Side-chain changes in a nanobody directed at a phosphonate transporter

The target was a phosphonate transporter protein from Pseudomonadota, possibly a single domain of it.

Target sequence: MSDVERDALPFGIVGFPADTTVQVYNATEARLSGLDRASVMGVPFFEAVAQCMNNFMVAQRFEEEPEIDDIVPYVLTLRMRPTKVRLRLLASPETARRYVLIER

Starting nanobody: QVQLVESGGGLVQAGGSLRLSCAASGFTSPINFMAWYRQAPGKEREWVAAILIIGGVTKYADSVKGRFTISRDNAKNTVYLQMNSLKPEDTAVYYCYVDADSSYWGQGTQVTVSA

Predicted starting complex, target first:
Amino acid sequence: MSDVERDALPFGIVGFPADTTVQVYNATEARLSGLDRASVMGVPFFEAVAQCMNNFMVAQRFEEEPEIDDIVPYVLTLRMRPTKVRLRLLASPETARRYVLIER
Amino acid sequence: QVQLVESGGGLVQAGGSLRLSCAASGFTSPINFMAWYRQAPGKEREWVAAILIIGGVTKYADSVKGRFTISRDNAKNTVYLQMNSLKPEDTAVYYCYVDADSSYWGQGTQVTVSA
Repeated sequence: MSDVERDALPFGIVGFPADTTVQVYNATEARLSGLDRASVMGVPFFEAVAQCMNNFMVAQRFEEEPEIDDIVPYVLTLRMRPTKVRLRLLASPETARRYVLIER
Repeated sequence: QVQLVESGGGLVQAGGSLRLSCAASGFTSPINFMAWYRQAPGKEREWVAAILIIGGVTKYADSVKGRFTISRDNAKNTVYLQMNSLKPEDTAVYYCYVDADSSYWGQGTQVTVSA
């Protein structure tokens, strides 16, 4: 198997519309989360994929704020160990797709 | 058939500029993001810049921030990398990358920056 076909971005990319069903899930996030892209695509992100973000600090902001560009220090609970990350939350009323960028 | 065609590479003096282009064609699935990577001889491939197609959000590697600009032609699936203030350490083969239903790589274009 060749690794040439994987992206090697230093950050994860998750993209979803208002209903939070995953539309973008890059190879870096799939590798680091341990979830393959096929199992995540079309799944509600905060309810079913990243429940640790389903709270007032992350998920609720997307419900309440039409415009977001903010960096949130956060601790993800993945693979039996907490991991410090920087989340960049992105939303705009002009754009249907929102993003969570995940820097570890 | 999916094709990624890079162009714009060449030889340039340190402090100079080049503009790379990547034309993407033949995609039947939506493109999620496009990016540039580079690989210097004897080194691992490294990410340079990315643009999220919906929303137009850009990100850059620290080593190129402020010198390189990624952009997109809204009428075409073409992405550009404007490289200013080039340094010898920017010498590499530059690859276009597309994330869609799979990962797609271009063949690469050589950039050589002489001291």

The site combined strand residues Ile13, Val24, Leu90 and Tyr99 with loop residues Leu9, Pro10 and Phe11, bordered by the charged Asp7, Arg37, Arg97 and Glu103. Residues are numbered sequentially along each chain, not by an antibody scheme. All structures were computer models, and all effects on binding were predicted from them rather than measured.

(1) Against the target, p.Ile54His + p.Tyr97Arg made for a much worse predicted binder than the starting design. In CDR2, Ile54 had packed on target Arg97 and formed a backbone hydrogen bond to target Tyr99; histidine only packed on Tyr99. In CDR3, the new arginine traded packing on target Asp7 for a hydrogen bond to its backbone. Binder Asp99 also lost its salt bridge to target Arg37. Either change could have been responsible, and neither was kept.

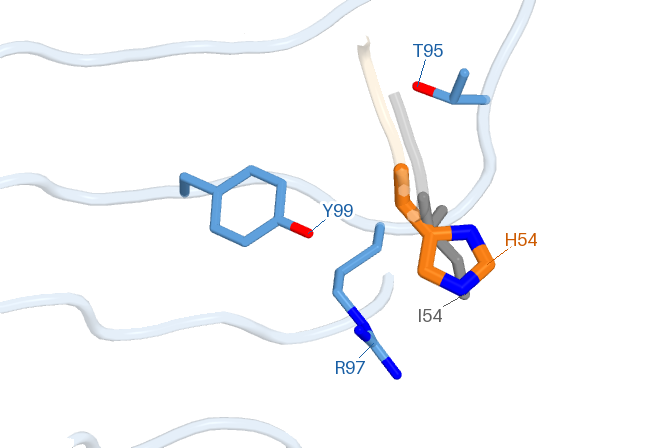
Position 54 in p.Ile54His beside target Thr95, Arg97 and Tyr99, with the old side chain gray, the new one orange and target residues blue. Only one of the repeated predictions is pictured each time, with dashes for its possible hydrogen bonds; some don't hold up in repeat predictions, and the text doesn't count them.

(2) The p.Lys59Met variant was predicted to bind more tightly than the running best. Lys59 in CDR2 had packed on target Phe11 and formed a salt bridge with target Glu103. Methionine kept only the packing, suggesting that an uncharged chain beside the aromatic ring was worth more than the ion pair. This design became the running best.

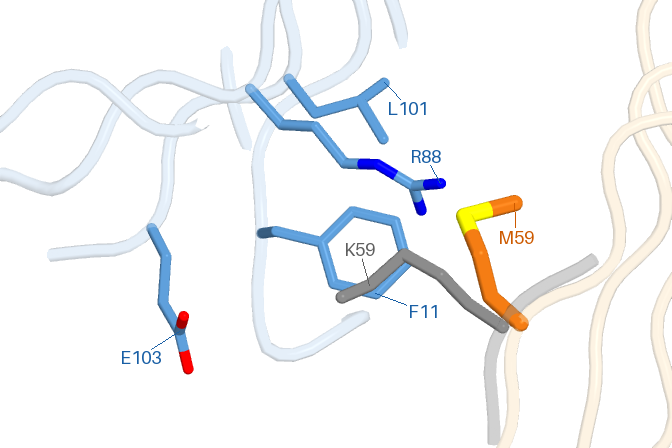
The p.Lys59Met change with target Phe11, Arg88, Leu101 and Glu103.

(3) The change p.Gly55Tyr left the modelled hold on the target far looser. Gly55 in CDR2 had only grazed target Thr95, whereas tyrosine lay against Leu90, Ala91, Ser92, Thr95 and Tyr99 and hydrogen-bonded to the backbone of Arg97. However, binder Ile54 and Ala100 lost their backbone hydrogen bonds to target Tyr99 and Arg37. Accommodating the ring probably disturbed the wider fit, and glycine stayed.

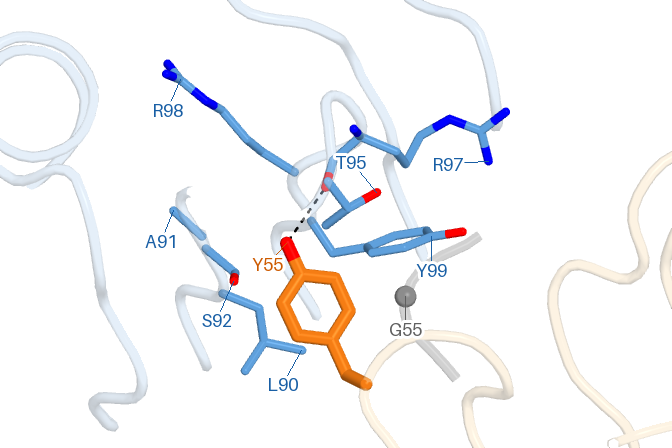
The p.Gly55Tyr change with target Leu90, Ala91, Ser92, Thr95, Arg97 and Tyr99.

(4) With p.Asp101Glu, predicted binding was essentially unchanged. Asp101 in CDR3 had scarcely reached target Arg37. The glutamate variant made a backbone hydrogen bond to it, but the longer acid formed no salt bridge. The change was not kept.

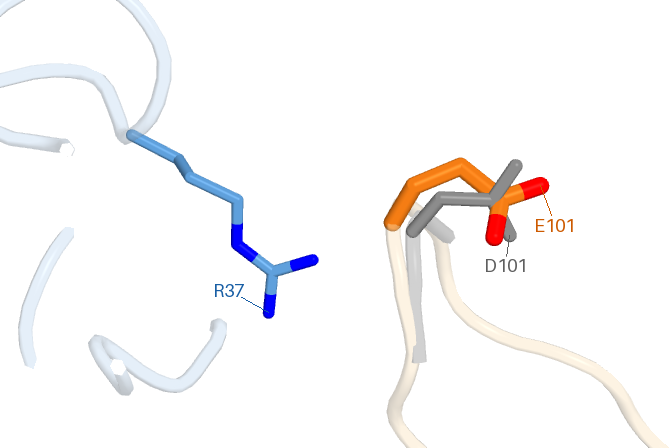
The p.Asp101Glu change beside target Arg37.

(5) The p.Ile54Phe variant was expected to bind far less tightly than the running best. Like isoleucine, phenylalanine packed on target Arg97 and preserved the backbone hydrogen bond to target Tyr99, so the contacts did not explain the loss. The position may have suited a compact, branched side chain better than a ring. Ile54 stayed.

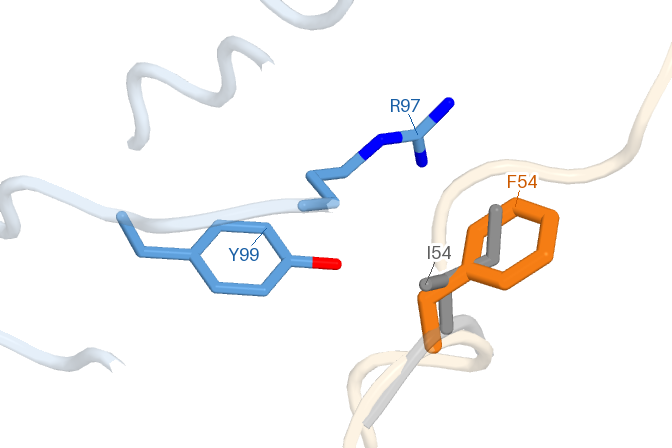
The p.Ile54Phe change beside target Arg97 and Tyr99.

(6) The change p.Ser103Gly left the computed hold about as it was. Neither serine nor glycine at this CDR3 position touched the target consistently, so the hydroxyl apparently contributed little. The running best stood.

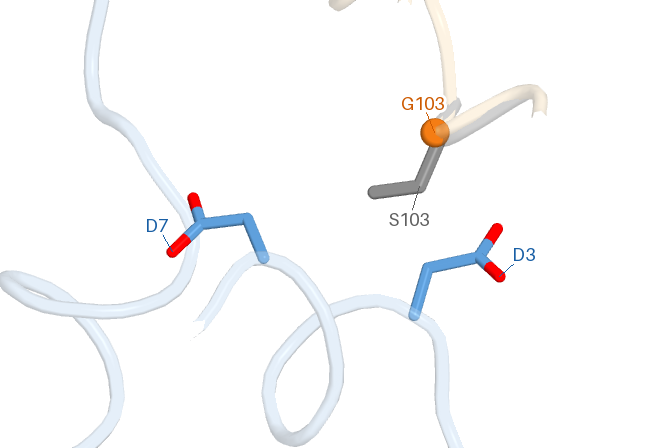
The p.Ser103Gly change with target Asp3 and Asp7.

(7) Together, p.Ile54Asp + p.Asp101Ile made for a worse predicted binder. Asp54 packed on target Thr95 and hydrogen-bonded to the backbone of target Arg97, giving up isoleucine's packing on Arg97 and its bond to Tyr99. Ile101 lost the aspartate's marginal contact with target Arg37. The rearrangement at position 54 was a plausible cause, though it was not isolated. Both changes were dropped.

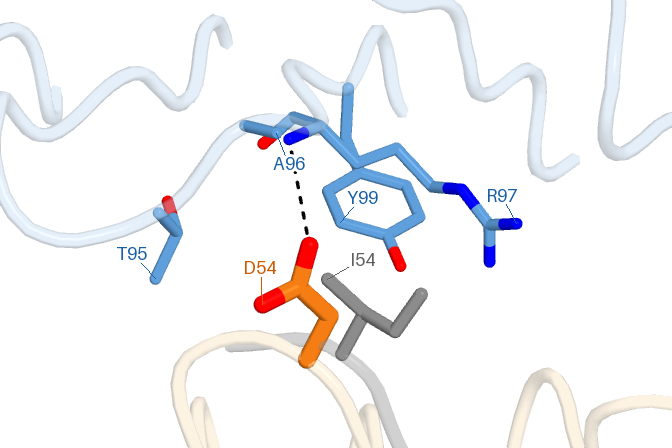
The p.Ile54Asp change with target Thr95, Ala96, Arg97 and Tyr99.

(8) The p.Tyr97Lys + p.Ser102Leu variant was predicted to bind less tightly than the running best. Binder Tyr97 had only brushed target Asp7 in that model, and lysine brushed Asp7, Ala8 and Leu9 without forming a salt bridge. Leu102, like serine, hardly touched target Arg37. These faint CDR3 contacts offered no clear explanation, and the pair was discarded.

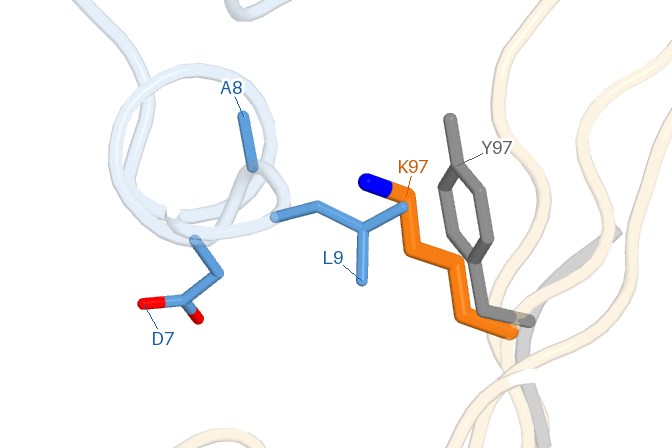
The p.Tyr97Lys change with target Asp7, Ala8 and Leu9.

(9) The pair p.Leu52Thr + p.Ser103Gly left the predicted hold far looser, and the complex could not be modelled reliably. Leu52 in CDR2 had rested on target Ile13 and Tyr99. Because Gly103 alone had been neutral in design 6, the loss pointed to threonine, probably too short and polar for that hydrophobic surface. Neither change was kept.

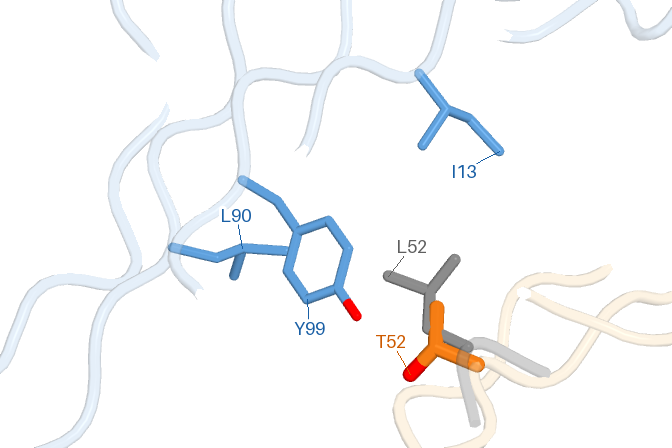
The p.Leu52Thr variant laid onto the earlier pose, with target Ile13, Leu90 and Tyr99.

(10) Against the target, p.Asn32Trp + p.Met59Phe made for a much worse predicted binder, with no dependable binding orientation. Asn32 in CDR1 had packed on target Val24, and Met59 on target Phe11. Either bulky ring might have crowded the interface, but their effects could not be separated. Both were dropped.

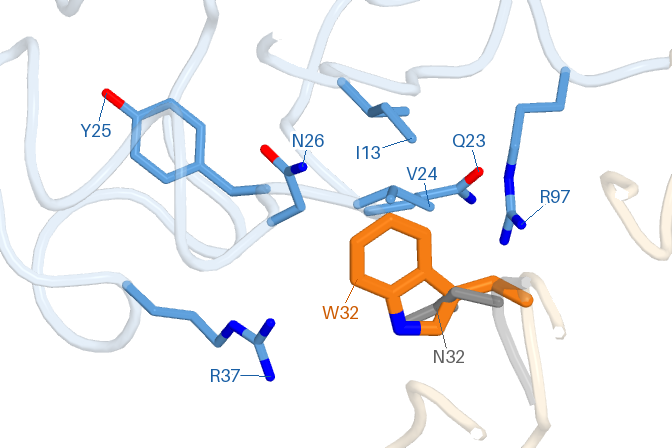
The p.Asn32Trp variant laid onto the earlier pose, with target Gln23, Val24, Tyr25 and Asn26.

(11) The p.Asn32Asp + p.Phe33Ser variant was expected to bind far less tightly than the running best, and it docked differently. Asp32 left target Val24 for a salt bridge with target Arg97 and hydrogen bonds to the backbone of Ala96 and Arg97. Phe33 had covered target Leu9, Ile13 and Asn26, whereas serine made no lasting contact. The new polar bonds apparently could not replace the lost packing, and the pair was rejected.

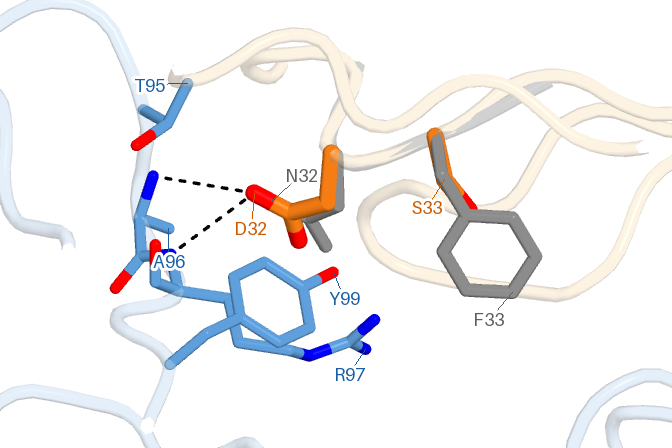
The p.Asn32Asp + p.Phe33Ser changes, with the old binder laid onto the new pose beside target Thr95, Ala96, Arg97 and Tyr99.

(12) The pair p.Asn32Asp + p.Met59Lys left the computed hold far looser, with no trustworthy pose. Lysine at the position facing target Phe11 undid the gain of design 2, but the starting design had docked with it. Suspicion therefore also fell on Asp32, which put a charge where neutral asparagine had met the nonpolar target Val24. Neither change was retained.

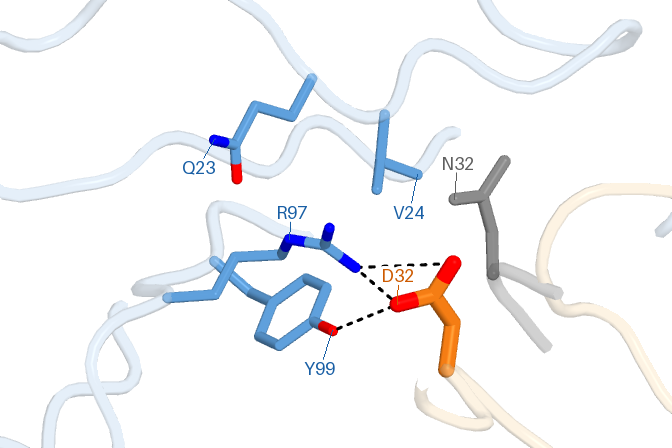
The p.Asn32Asp change with target Gln23, Val24, Arg97 and Tyr99.

(13) On its own, p.Leu52Asn made for a much worse predicted binder that could not be placed confidently on the target. Asparagine is close to leucine in size but polar. Together with design 9, this suggested that target Ile13 and Tyr99 needed a hydrophobic partner. Leu52 stayed.

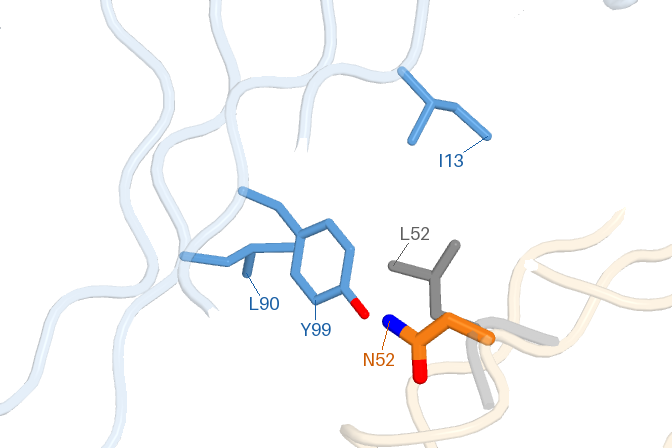
The p.Leu52Asn variant laid onto the earlier pose, with target Ile13, Leu90 and Tyr99.

(14) The p.Val57Tyr + p.Ser103Tyr variant was predicted to bind more tightly than the running best. In CDR2, Val57 had packed on target Leu90, and tyrosine extended that contact to target Tyr99. Where Ser103 had made no stable contact, Tyr103 lay against target Glu5, Ala27 and Arg37 and hydrogen-bonded to Arg37. Binder Met59 also reached target Leu101. Both rings plausibly covered unused surface, though neither was tested alone. This design became the running best.

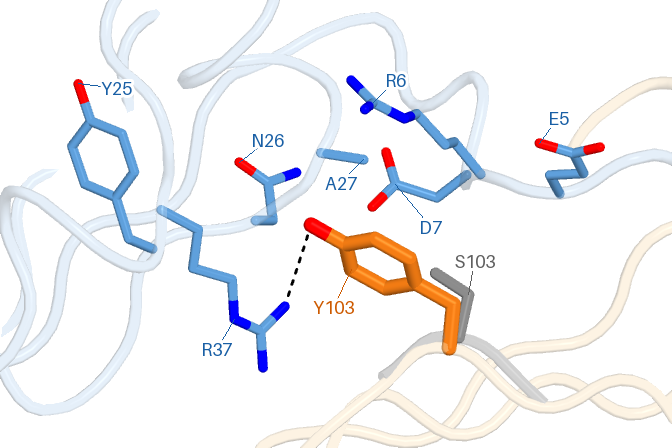
The p.Ser103Tyr change with target Glu5, Ala27 and Arg37.

(15) The pair p.Phe33Val + p.Tyr57Trp left the modelled hold about as it was. Val33 kept target Ile13 but lost Leu9 and Asn26, while Trp57 added target Ala91 and Ser92 to Leu90 and Tyr99. Binder Tyr37 now packed on target Leu9, and binder Thr58 made a backbone hydrogen bond to target Arg88. Gains may have offset losses, and the pair was not adopted.

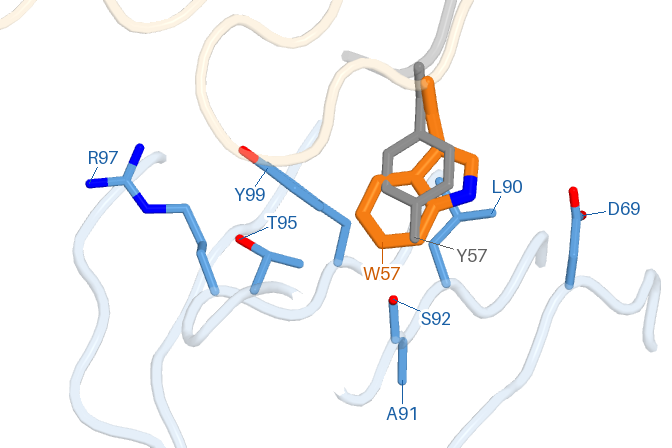
The p.Tyr57Trp change with target Leu90, Ala91, Ser92 and Tyr99.

(16) With p.Tyr97Phe, predicted binding was little different from the running best. Both rings packed on target Asp7, suggesting that the hydroxyl was dispensable. Tyrosine was retained.

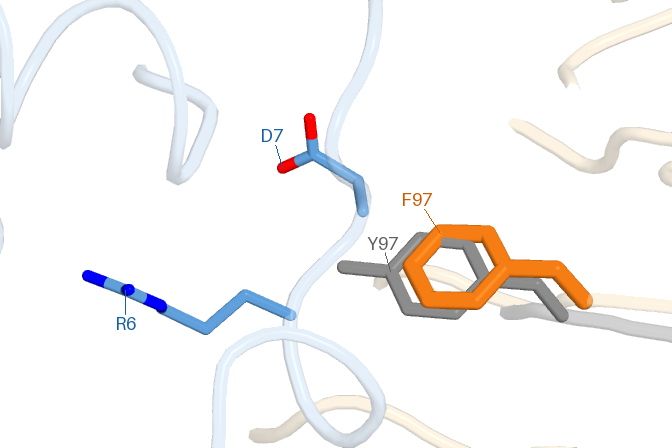
The p.Tyr97Phe change beside target Arg6 and Asp7.

The best overall was design 14, carrying p.Val57Tyr + p.Lys59Met + p.Ser103Tyr. Its interface was modelled with confidence, and it was predicted to bind far better than the starting nanobody.

Final sequence: QVQLVESGGGLVQAGGSLRLSCAASGFTSPINFMAWYRQAPGKEREWVAAILIIGGYTMYADSVKGRFTISRDNAKNTVYLQMNSLKPEDTAVYYCYVDADSYYWGQGTQVTVSA

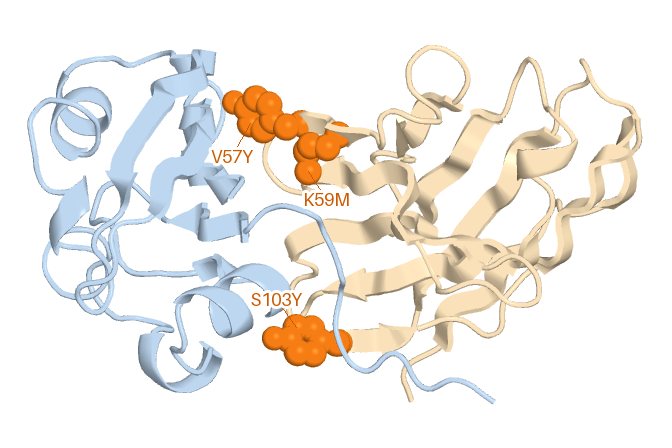
The final complex, with the target pale blue, the binder pale orange and side chains differing from the start as orange spheres.

The predictions favored a largely hydrophobic centre: binder Leu52 against target Ile13 and Tyr99, Ile54 beside Arg97 with its backbone bonded to Tyr99, and Met59 on Phe11 and Leu101. Framework Trp47, never varied, covered target Leu9, Pro10 and Phe11. Binder position 33 appeared to need a nonpolar side chain, and position 32 fared best with its neutral asparagine. Around this centre, the models favored tyrosines together at binder positions 57 and 103, facing target Leu90 and Arg37 respectively, and an aromatic ring at position 97 against target Asp7. They disfavored polar residues at binder position 52, rings at 54 or 55, and salt bridges in place of a good nonpolar fit.